# A minibinder against the helical face of a DUF3800 protein

A phenylalanine stands out on this target, set between a tryptophan and a histidine on a helix, with the starting binder's first and third helices gathered around it. The target is a DUF3800 domain-containing protein from the Rhizobium/Agrobacterium group.

Target sequence: MSNALVLLDESGDLGWQLNLPYRQGGSSRYFTVGAIVGINDNHRVPGKVVKALKKEFDWTSNNEKKWIGIGSGVRRSFAHRAVKMVKENPRVHLLVAVIDKQKVPKHIQGHFHLFYSWMASSLIGPTVRHLRQVSICPDELNAGLGYDVLIESILRKDLWFHMRSQTEVSRIIRSKPLEDGLAFCDYLAGTFQSHFEDGDSEAYNILKDHVYLHMPWS

Starting design, a 91-residue minibinder: MEKELGEILDFLIKAAFEVFEDEKVFDELTKLLMKKPKSREEFLENWIKIAVFLIKAFEQSKDKKDKEKYEELKKKFGGSKIFKKLEKLKN

Modelled complex:
């Protein structure tokens, strides 16, 4: 039996100012959770994509670059490198949930952290259900809000109750050795967020057929 | 047993996200999910508590949409041994 590491990140905001233009007092219309699953040693493979981008574009290693801060050429190269990576590494899975916030009922907007954590857990479960153990590195937003346990708790319920799996679920904190893998998750989430939010689809069109995408209410 | 409990829980939680306007349901769900169980037994007890809480919340609601979800729940799971046990526990 194998182990896995799951890295998570999100794109979009938790704001509900949907009557104003996005970035002009308004909130994002979409919220995206990106997840990578690396079975055994393969959890390090997505980080190598980010290292290759840093080398290709001559980045300094002292500055972390988020999706919003990288240009179209970098985004295109990321998408091509991500496709090559998943084709060469079948034990790495790219999973994305995109939530249209305009479809979210008003009564759960104050508890959206619970809803998107539920979506993230349902996204991960099928990929890890046959493993001995899975470790979850929670998304930056849930970790910052103090809700870092939610995905772990919900995933354990799904595995034990639905999948008859005794896969052990644990949580790890975001840390320096995971930085490049987490940057990959940021770029994965950003790829899909940019497509749905902004109509910026070049990276999305390159990558989409190699990512499992779930969209509630679509 | 656990599979059918999971199906009941998924129905209840999805229904809550869709129609239930009483935010206390989501406060309680968050509170219970933040607990780390010490054993498989405590894990099961916690999720049974959640199921009972949600069934009771839907049954007692005055909202038409919540009542419709409760009737749908009974139609789908009314023959279930686990559901009958949960119904007894809510009283």
């Amino acid at each position: 039996m194998s182990n896995a590491l799951v890295l998570l990140d999100e794109s979009g905001d938790l704001g509900w100012q949907l009557n104003l233009p996005y970035r002009q007092g308004g909130s994002s219309r979409y919220f995206t959770v990106g997840a990578i699953v690396g079975i055994n040693d393969n959890h390090r493979v997505p980080g190598k994509v980010v290292k290759a981008l840093k080398k290709e574009f001559d980045w300094t290693s002292n500055n972390e670059k988020k999706w919003i801060g990288i240009g179209s050429g970098v985004r295109r190269s990321f998408a091509h490198r991500a496709v090559k990576m998943v084709k060469e590494n079948p034990r790495v899975h790219l999973l994305v949930a995109v939530i249209d916030k305009q479809k979210v009922p008003k009564h759960i907007q104050g508890h959206f952290h619970l809803f998107y954590s539920w979506m993230a857990s349902s996204l991960i479960g099928p990929t890890v259900r046959h493993l001995r153990q899975v470790s979850i590195c929670p998304d930056e937003l849930n970790a910052g809000l103090g809700y870092d346990v939610l995905i772990e708790s919900i995933l354990r319920k799904d595995l034990w109750f639905h999948m008859r799996s005794q896969t052990e679920v644990s949580r790890i904190i975001r840390s320096k050795p995971l930085e490049d893998g987490l940057a990959f998750c940021d770029y994965l989430a950003g790829t899909f967020q940019s497509h749905f939010e902004d109509g910026d689809s070049e990276a999305y069109n390159i990558l989409k057929d190699h990512v499992y995408l779930h969209m509630p209410w679509s | 047993m656990e599979k059918e409990l999971g199906e009941i829980l998924d129905f209840l939680i999805k229904a809550a996200f869709e129609v239930f306007e009483d935010e206390k349901v989501f406060d309680e769900l968050t509170k219970l999910l933040m607990k780390k169980p010490k054993s498989r037994e405590e894990f099961l007890e916690n999720w049974i508590k959640i199921a009972v809480f949600l069934i009771k919340a839907f049954e007692q609601s005055k909202d038409k949409k919540d009542k419709e979800k409760y009737e749908e729940l009974k139609k789908k799971f009314g023959g279930s041994k686990i559901f009958k046990k949960l119904e007894k526990l809510k009283n």

That phenylalanine is Phe161. Every residue numbered above 100 here is the target's, and the rest are the binder's. Nothing was measured: all structures and outcomes are computational predictions. Each design is made from and compared with the incumbent, the best so far, and its edits carry forward only if it ranks higher.

## The Phe161 patch and the His107–His111 edge

Glu2Ser shortens a helix 1 residue that rests on the target's Phe161. The edit is predicted to be harmless, with no gain either. Ser2 only grazes the ring, which suggests that close packing here matters little.

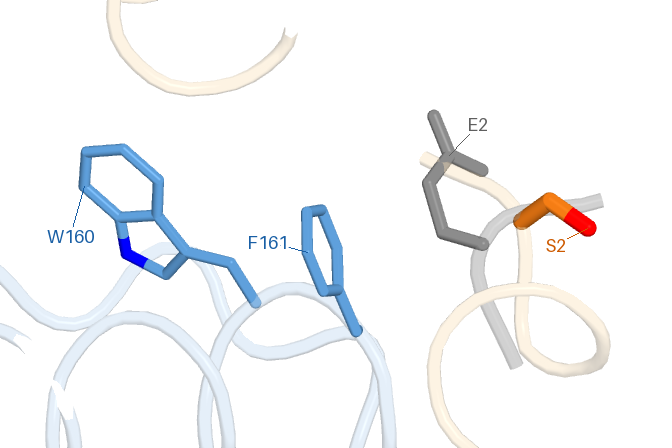
Glu2Ser, with the old side chain in gray, the new one in orange and the target's Trp160 and Phe161 in blue. Here and below, any dashes link polar atoms that lie close in one sampled model; some don't hold up in repeat predictions, and the text doesn't count them.

Glu23Leu and Phe26Gln alter helix 2, where Glu23 lies against His111 and Phe26 nestles among His107, Ile108, His111 and Leu114. The design ranks lower. Leu23 finds no lasting partner, Gln26 keeps only His111, and the Phe17–Trp118 and Leu33–Ile154 contacts disappear. Losing the ring's nonpolar surface is a plausible cause, though neither edit is isolated.

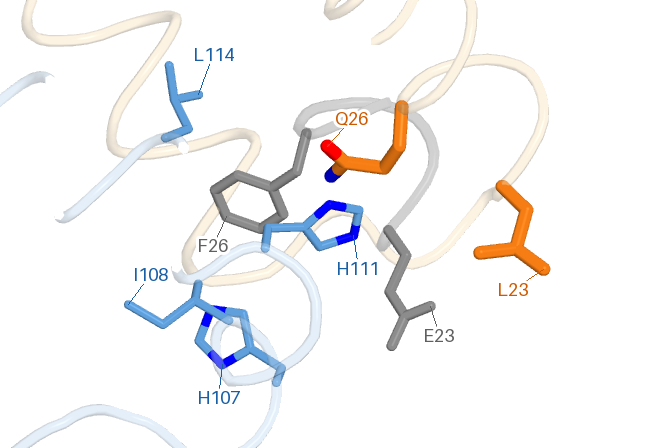
Phe26Gln and Glu23Leu beside the target's His107, Ile108, His111 and Leu114.

Lys3His comes with Ile13Phe. Lys3 shares a backbone hydrogen bond with Phe161, and Ile13 leans on Trp118. The calculation favors the pair, which becomes the incumbent. His3 hydrogen-bonds to the backbone of His162 and lies against His162 and Arg164, while Phe13 stays on Trp118. Elsewhere, Asp10 gains Trp118 and Trp47 gains Ile154, but the Asp10–His162 and Leu33–Ser153 hydrogen bonds go. Either new ring could be improving the fit.

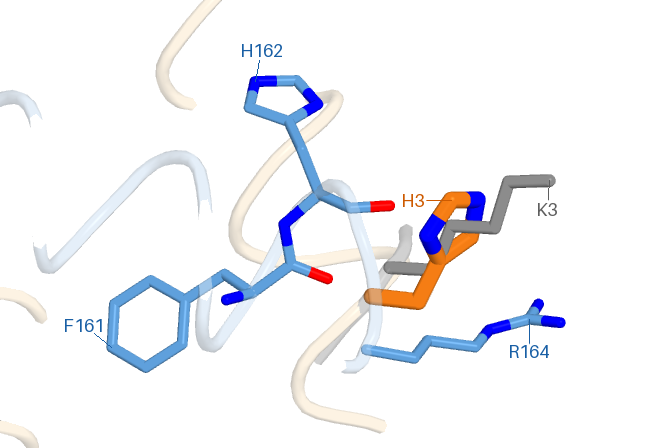
Lys3His with the target's Phe161, His162 and Arg164.

Glu2Ile and Leu5Ile replace two residues that touch Phe161. Together they are predicted to be harmful. Both isoleucines still reach the ring, while the Asp10–Trp118 contact and a Thr30–His113 hydrogen bond are lost. The local contacts offer no clear explanation.

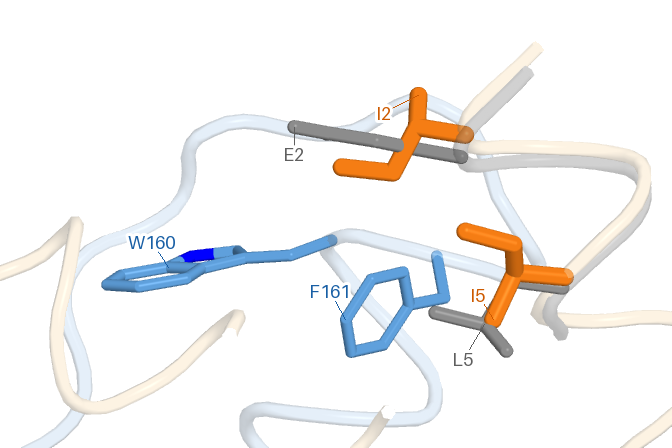
Glu2Ile and Leu5Ile near the target's Trp160 and Phe161.

Phe20Leu changes a loop residue with a backbone hydrogen bond to His107, and Glu23Asp shortens the acid lying against His111. This design ranks higher and takes over as incumbent. Leu20 only brushes His107, while Asp23 keeps the packing and hydrogen-bonds to His111, as Asp27 ceases to. The shorter carboxylate may meet the histidine at a better angle, but Leu20 could also contribute.

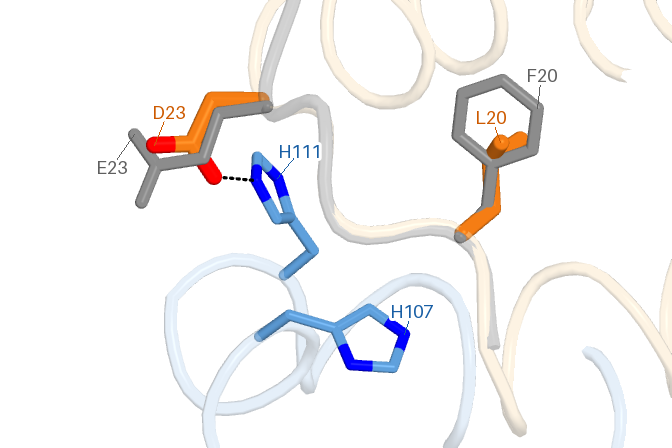
Glu23Asp and Phe20Leu with the target's His107 and His111.

## Along helix 1 and out to Trp160

Gly6Leu and Glu18Lys edit residues with faint contacts, Gly6 to Phe161 and Glu18 to Pro105 and His107. The calculation strongly disfavors them. Leu6 presses on Phe161 and His162, Lys18 holds no stable contact, and the binder shifts on the target. Phe17 gains packing with His107 and Leu20 with His111, but the His3–His162 and Ala16–His107 hydrogen bonds and the Leu9–Lys157 contact break. Leucine may wedge apart surfaces that glycine lets approach, although the charge reversal could matter too.

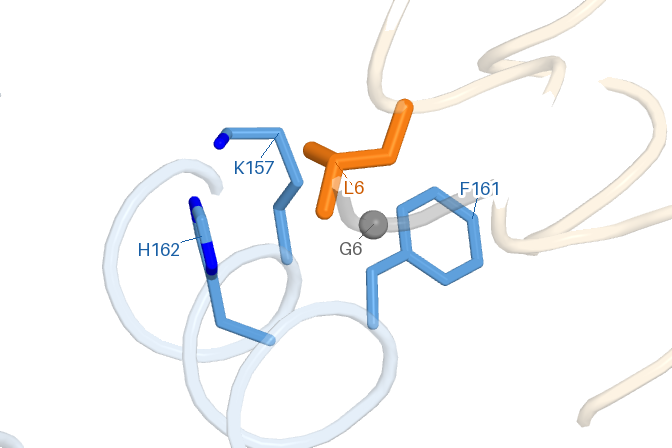
Gly6Leu beside the target's Lys157, Phe161 and His162.

Ala16Thr enlarges a residue that makes a backbone hydrogen bond with His107. The ranking hardly moves. Thr16 keeps the bond, which probably depends little on the side chain, and Leu5 slips off Phe161 at no evident cost.

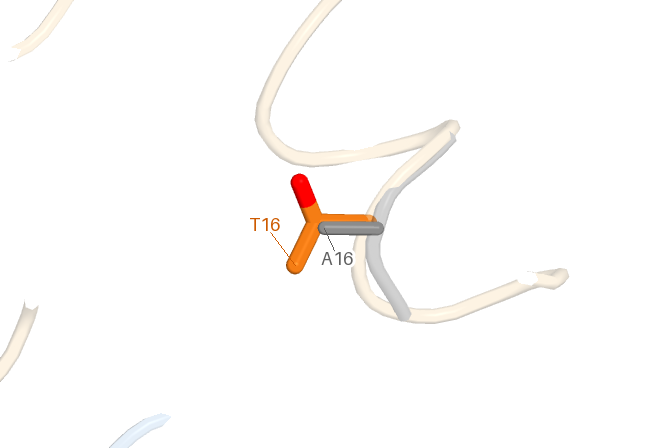
Ala16Thr, with no target residue close enough to be drawn.

Arg40Lys swaps the helix 3 residue lying on Trp160. It is predicted to be harmless, and the incumbent stays. Lys40 covers the same ring, so either long, positive side chain seems adequate.

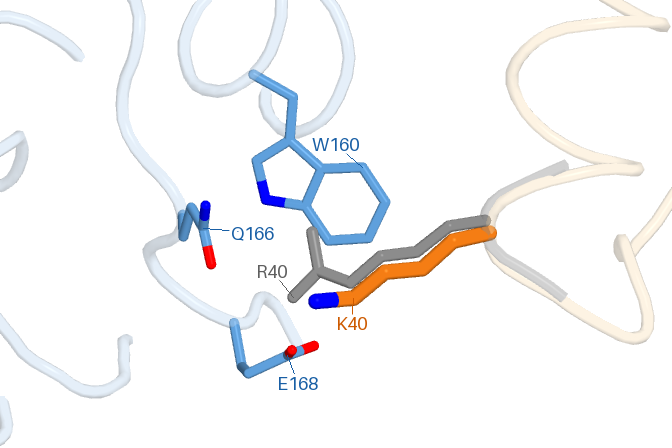
Arg40Lys with the target's Trp160, Gln166 and Glu168.

Glu7Asp shortens a hydrogen-bond partner of His162, while Glu21Tyr replaces a loop residue resting on His107. The result ranks lower. Both contacts survive, but Asp23 no longer packs against His111. That hints at a disturbed histidine edge without showing which edit is responsible.

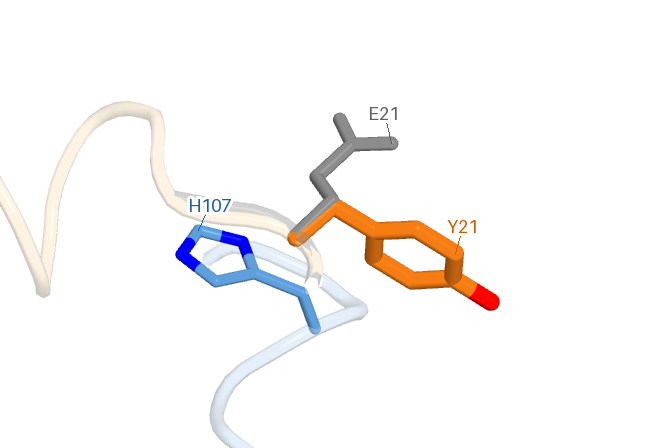
Glu21Tyr beside the target's His107.

## The Leu150–Ile154 patch and the rim around His107

Glu18Phe and Leu33Tyr introduce rings where Glu18 skims Pro105 and His107 and where Leu33 sits on Leu150 and Ile154. The design ranks far lower. Phe18 reaches Trp217 and Tyr33 adds Leu114, but Asp23 loses its hold on His111 and Leu5 leaves Phe161. The added bulk may make new contacts at the expense of existing ones.

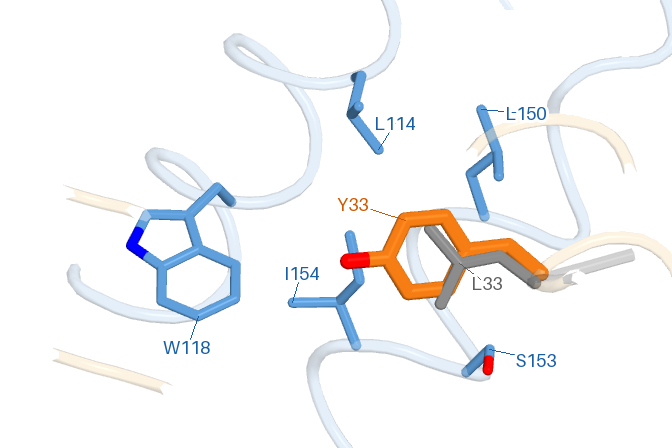
Leu33Tyr among the target's Leu114, Trp118, Leu150, Ser153 and Ile154.

Leu33Tyr alone replaces the same leucine on Leu150 and Ile154. It is disfavored by the calculation, though less severely than the pair. Tyr33 again adds Leu114, and Leu5 again leaves Phe161. A large, polar-tipped ring probably suits this aliphatic patch poorly, and Phe18 appears to have deepened the previous loss.

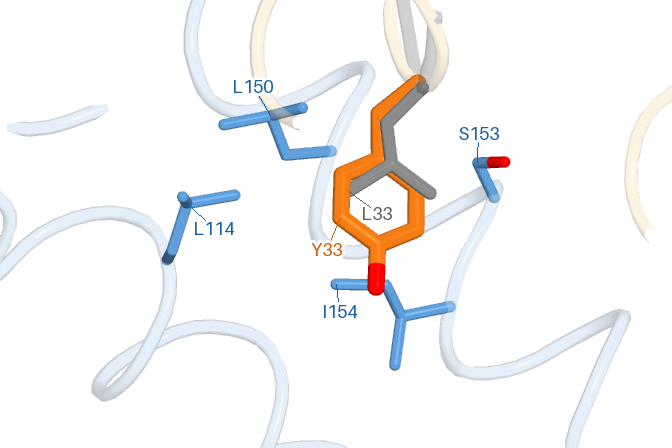
Leu33Tyr with the target's Leu114, Leu150, Ser153 and Ile154.

Leu20Glu and Phe26Glu put acids in place of a leucine that grazes His107 and a ring that touches His107, Ile108 and His111. They are predicted to be very harmful. Glu20 makes a backbone hydrogen bond with His107. Glu26 retains only His111 and hydrogen-bonds to it, while Asp23 loses its own bond there and Leu5 loses Phe161. A carboxylate is likely a poor substitute for a ring beside Ile108, though Glu20 may share the blame.

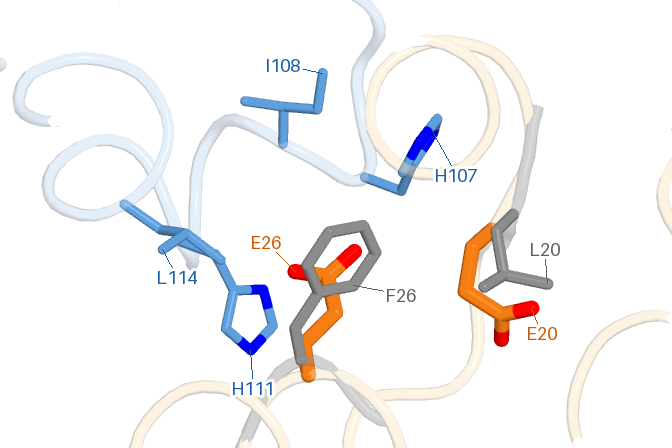
Phe26Glu and Leu20Glu near the target's His107, Ile108, His111 and Leu114.

Glu18Gln and Val19Ile change residues at the fringe of His107, with Glu18 also skimming Pro105. The design ranks level with the incumbent. Ile19 remains peripheral and Gln18 settles against Trp217, so reaching that tryptophan seems neither useful nor damaging in itself.

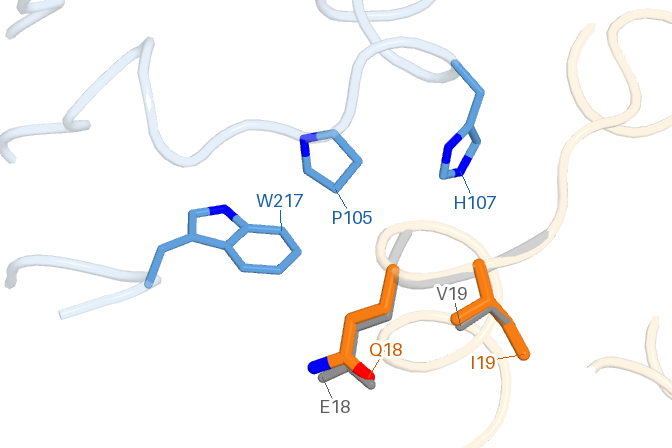
Glu18Gln and Val19Ile with the target's Pro105, His107 and Trp217.

Leu33Val trims the side chain on Leu150 and Ile154. The edit is predicted to be helpful and joins the incumbent. Val33 keeps both partners and restores the backbone hydrogen bond with Ser153, which Phe43 now touches too, while Leu5 loses Phe161. A side chain that branches close to the backbone may let helix 2 sit more snugly.

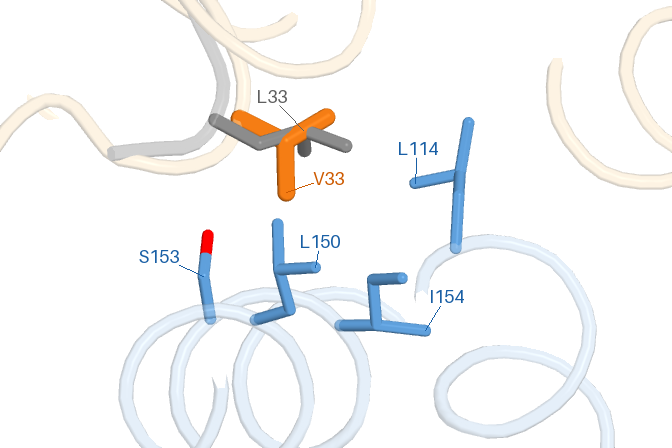
Leu33Val facing the target's Leu114, Leu150, Ser153 and Ile154.

## Aromatic contacts and the nonpolar center

Phe26Ser and Phe43Asp replace two rings, the first on His107, Ile108 and His111, the second spanning Ser153, Arg156, Lys157, Trp160 and Phe161. This design falls far lower in the ranking. Ser26 keeps only His111, and Asp43 only Trp160 and Phe161, forming no salt bridge with Arg156 or Lys157. Lost packing is the likely cause, but it cannot be apportioned between the sites.

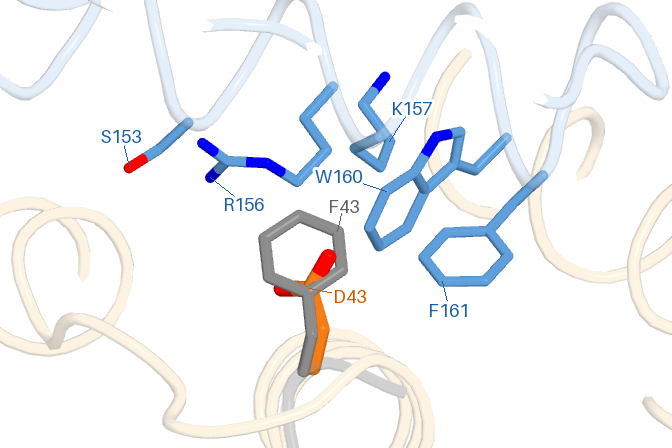
Phe43Asp with the target's Ser153, Arg156, Lys157, Trp160 and Phe161.

Phe26Tyr adds a hydroxyl to the ring against His107, Ile108 and His111. The calculation has no real preference, so phenylalanine stays. Tyr26 keeps those partners, and Leu20 gains a backbone hydrogen bond with His107. This fits the idea that the ring is what position 26 needs.

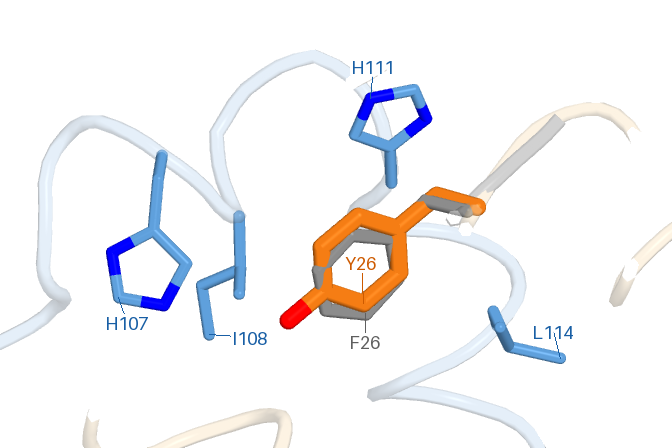
Phe26Tyr beside the target's His107, Ile108, His111 and Leu114.

Lys14Arg alters a residue lying along Trp118, and Val19Ile one that just reaches His107. The pair is predicted to be harmless but brings no benefit. Contacts at both positions are unchanged, as might be expected of conservative swaps.

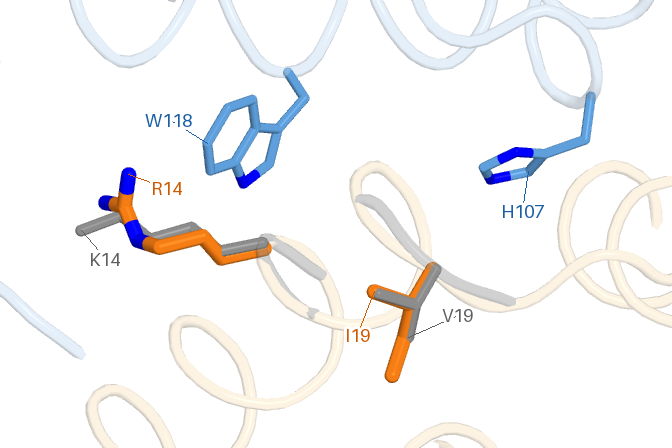
Lys14Arg and Val19Ile with the target's His107 and Trp118.

Val33Ile adds a carbon to the residue that meets Leu150 and Ile154 and makes a backbone hydrogen bond with Ser153. It ranks about the same, and valine remains. Ile33 preserves these contacts. Since isoleucine is as large as leucine but branches like valine, shape probably matters more than a small difference in size.

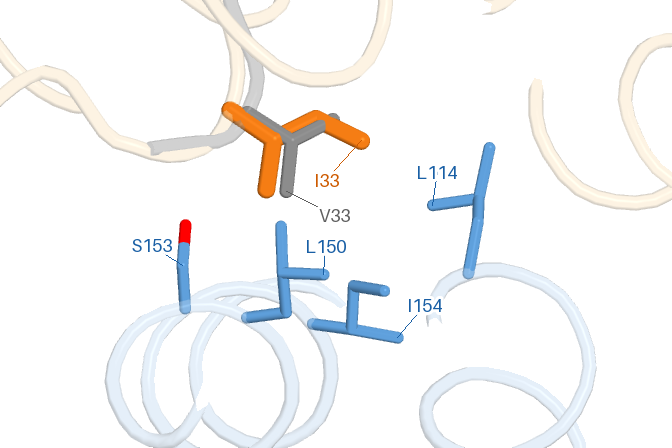
Val33Ile facing the target's Leu114, Leu150, Ser153 and Ile154.

## The whole interface

The best design carries Lys3His, Ile13Phe, Phe20Leu, Glu23Asp and Leu33Val. It ranks far higher than the start, and its interface is predicted with confidence.

Final sequence: MEHELGEILDFLFKAAFEVLEDDKVFDELTKLVMKKPKSREEFLENWIKIAVFLIKAFEQSKDKKDKEKYEELKKKFGGSKIFKKLEKLKN

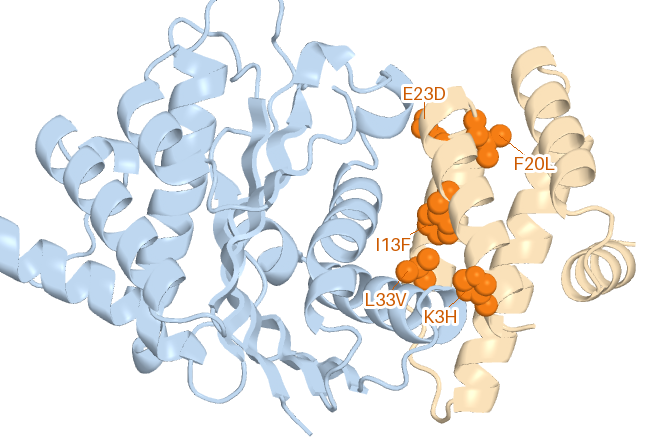
The final complex, with the target in pale blue, the binder in pale orange and side chains that differ from the start as orange spheres.

The predictions favor a nonpolar center edged with hydrogen bonds to the target's histidines. On the binder, Phe13 and Phe17 cover Trp118, Phe26 lies against Ile108, and Phe43, Leu44 and Trp47 gather on Phe161. Of these, Phe17, Leu44 and Trp47 are never edited, so their importance is inferred from contacts alone. Position 26 appears to want phenylalanine or tyrosine, and position 33, the best-isolated case, valine or isoleucine. His3, reaching His162, is favored together with Phe13, as is Asp23, reaching His111, together with Leu20. Positions 14 and 40 accept either lysine or arginine against a target tryptophan.

The calculation disfavors tyrosine at 33, along with designs that trade the rings at 26 or 43 for small or polar nonaromatic side chains, or that put leucine at 6 or a ring at 18 or 21. Most of these warnings rest on paired edits, but they suggest preserving the existing fit before adding bulk to reach new contacts.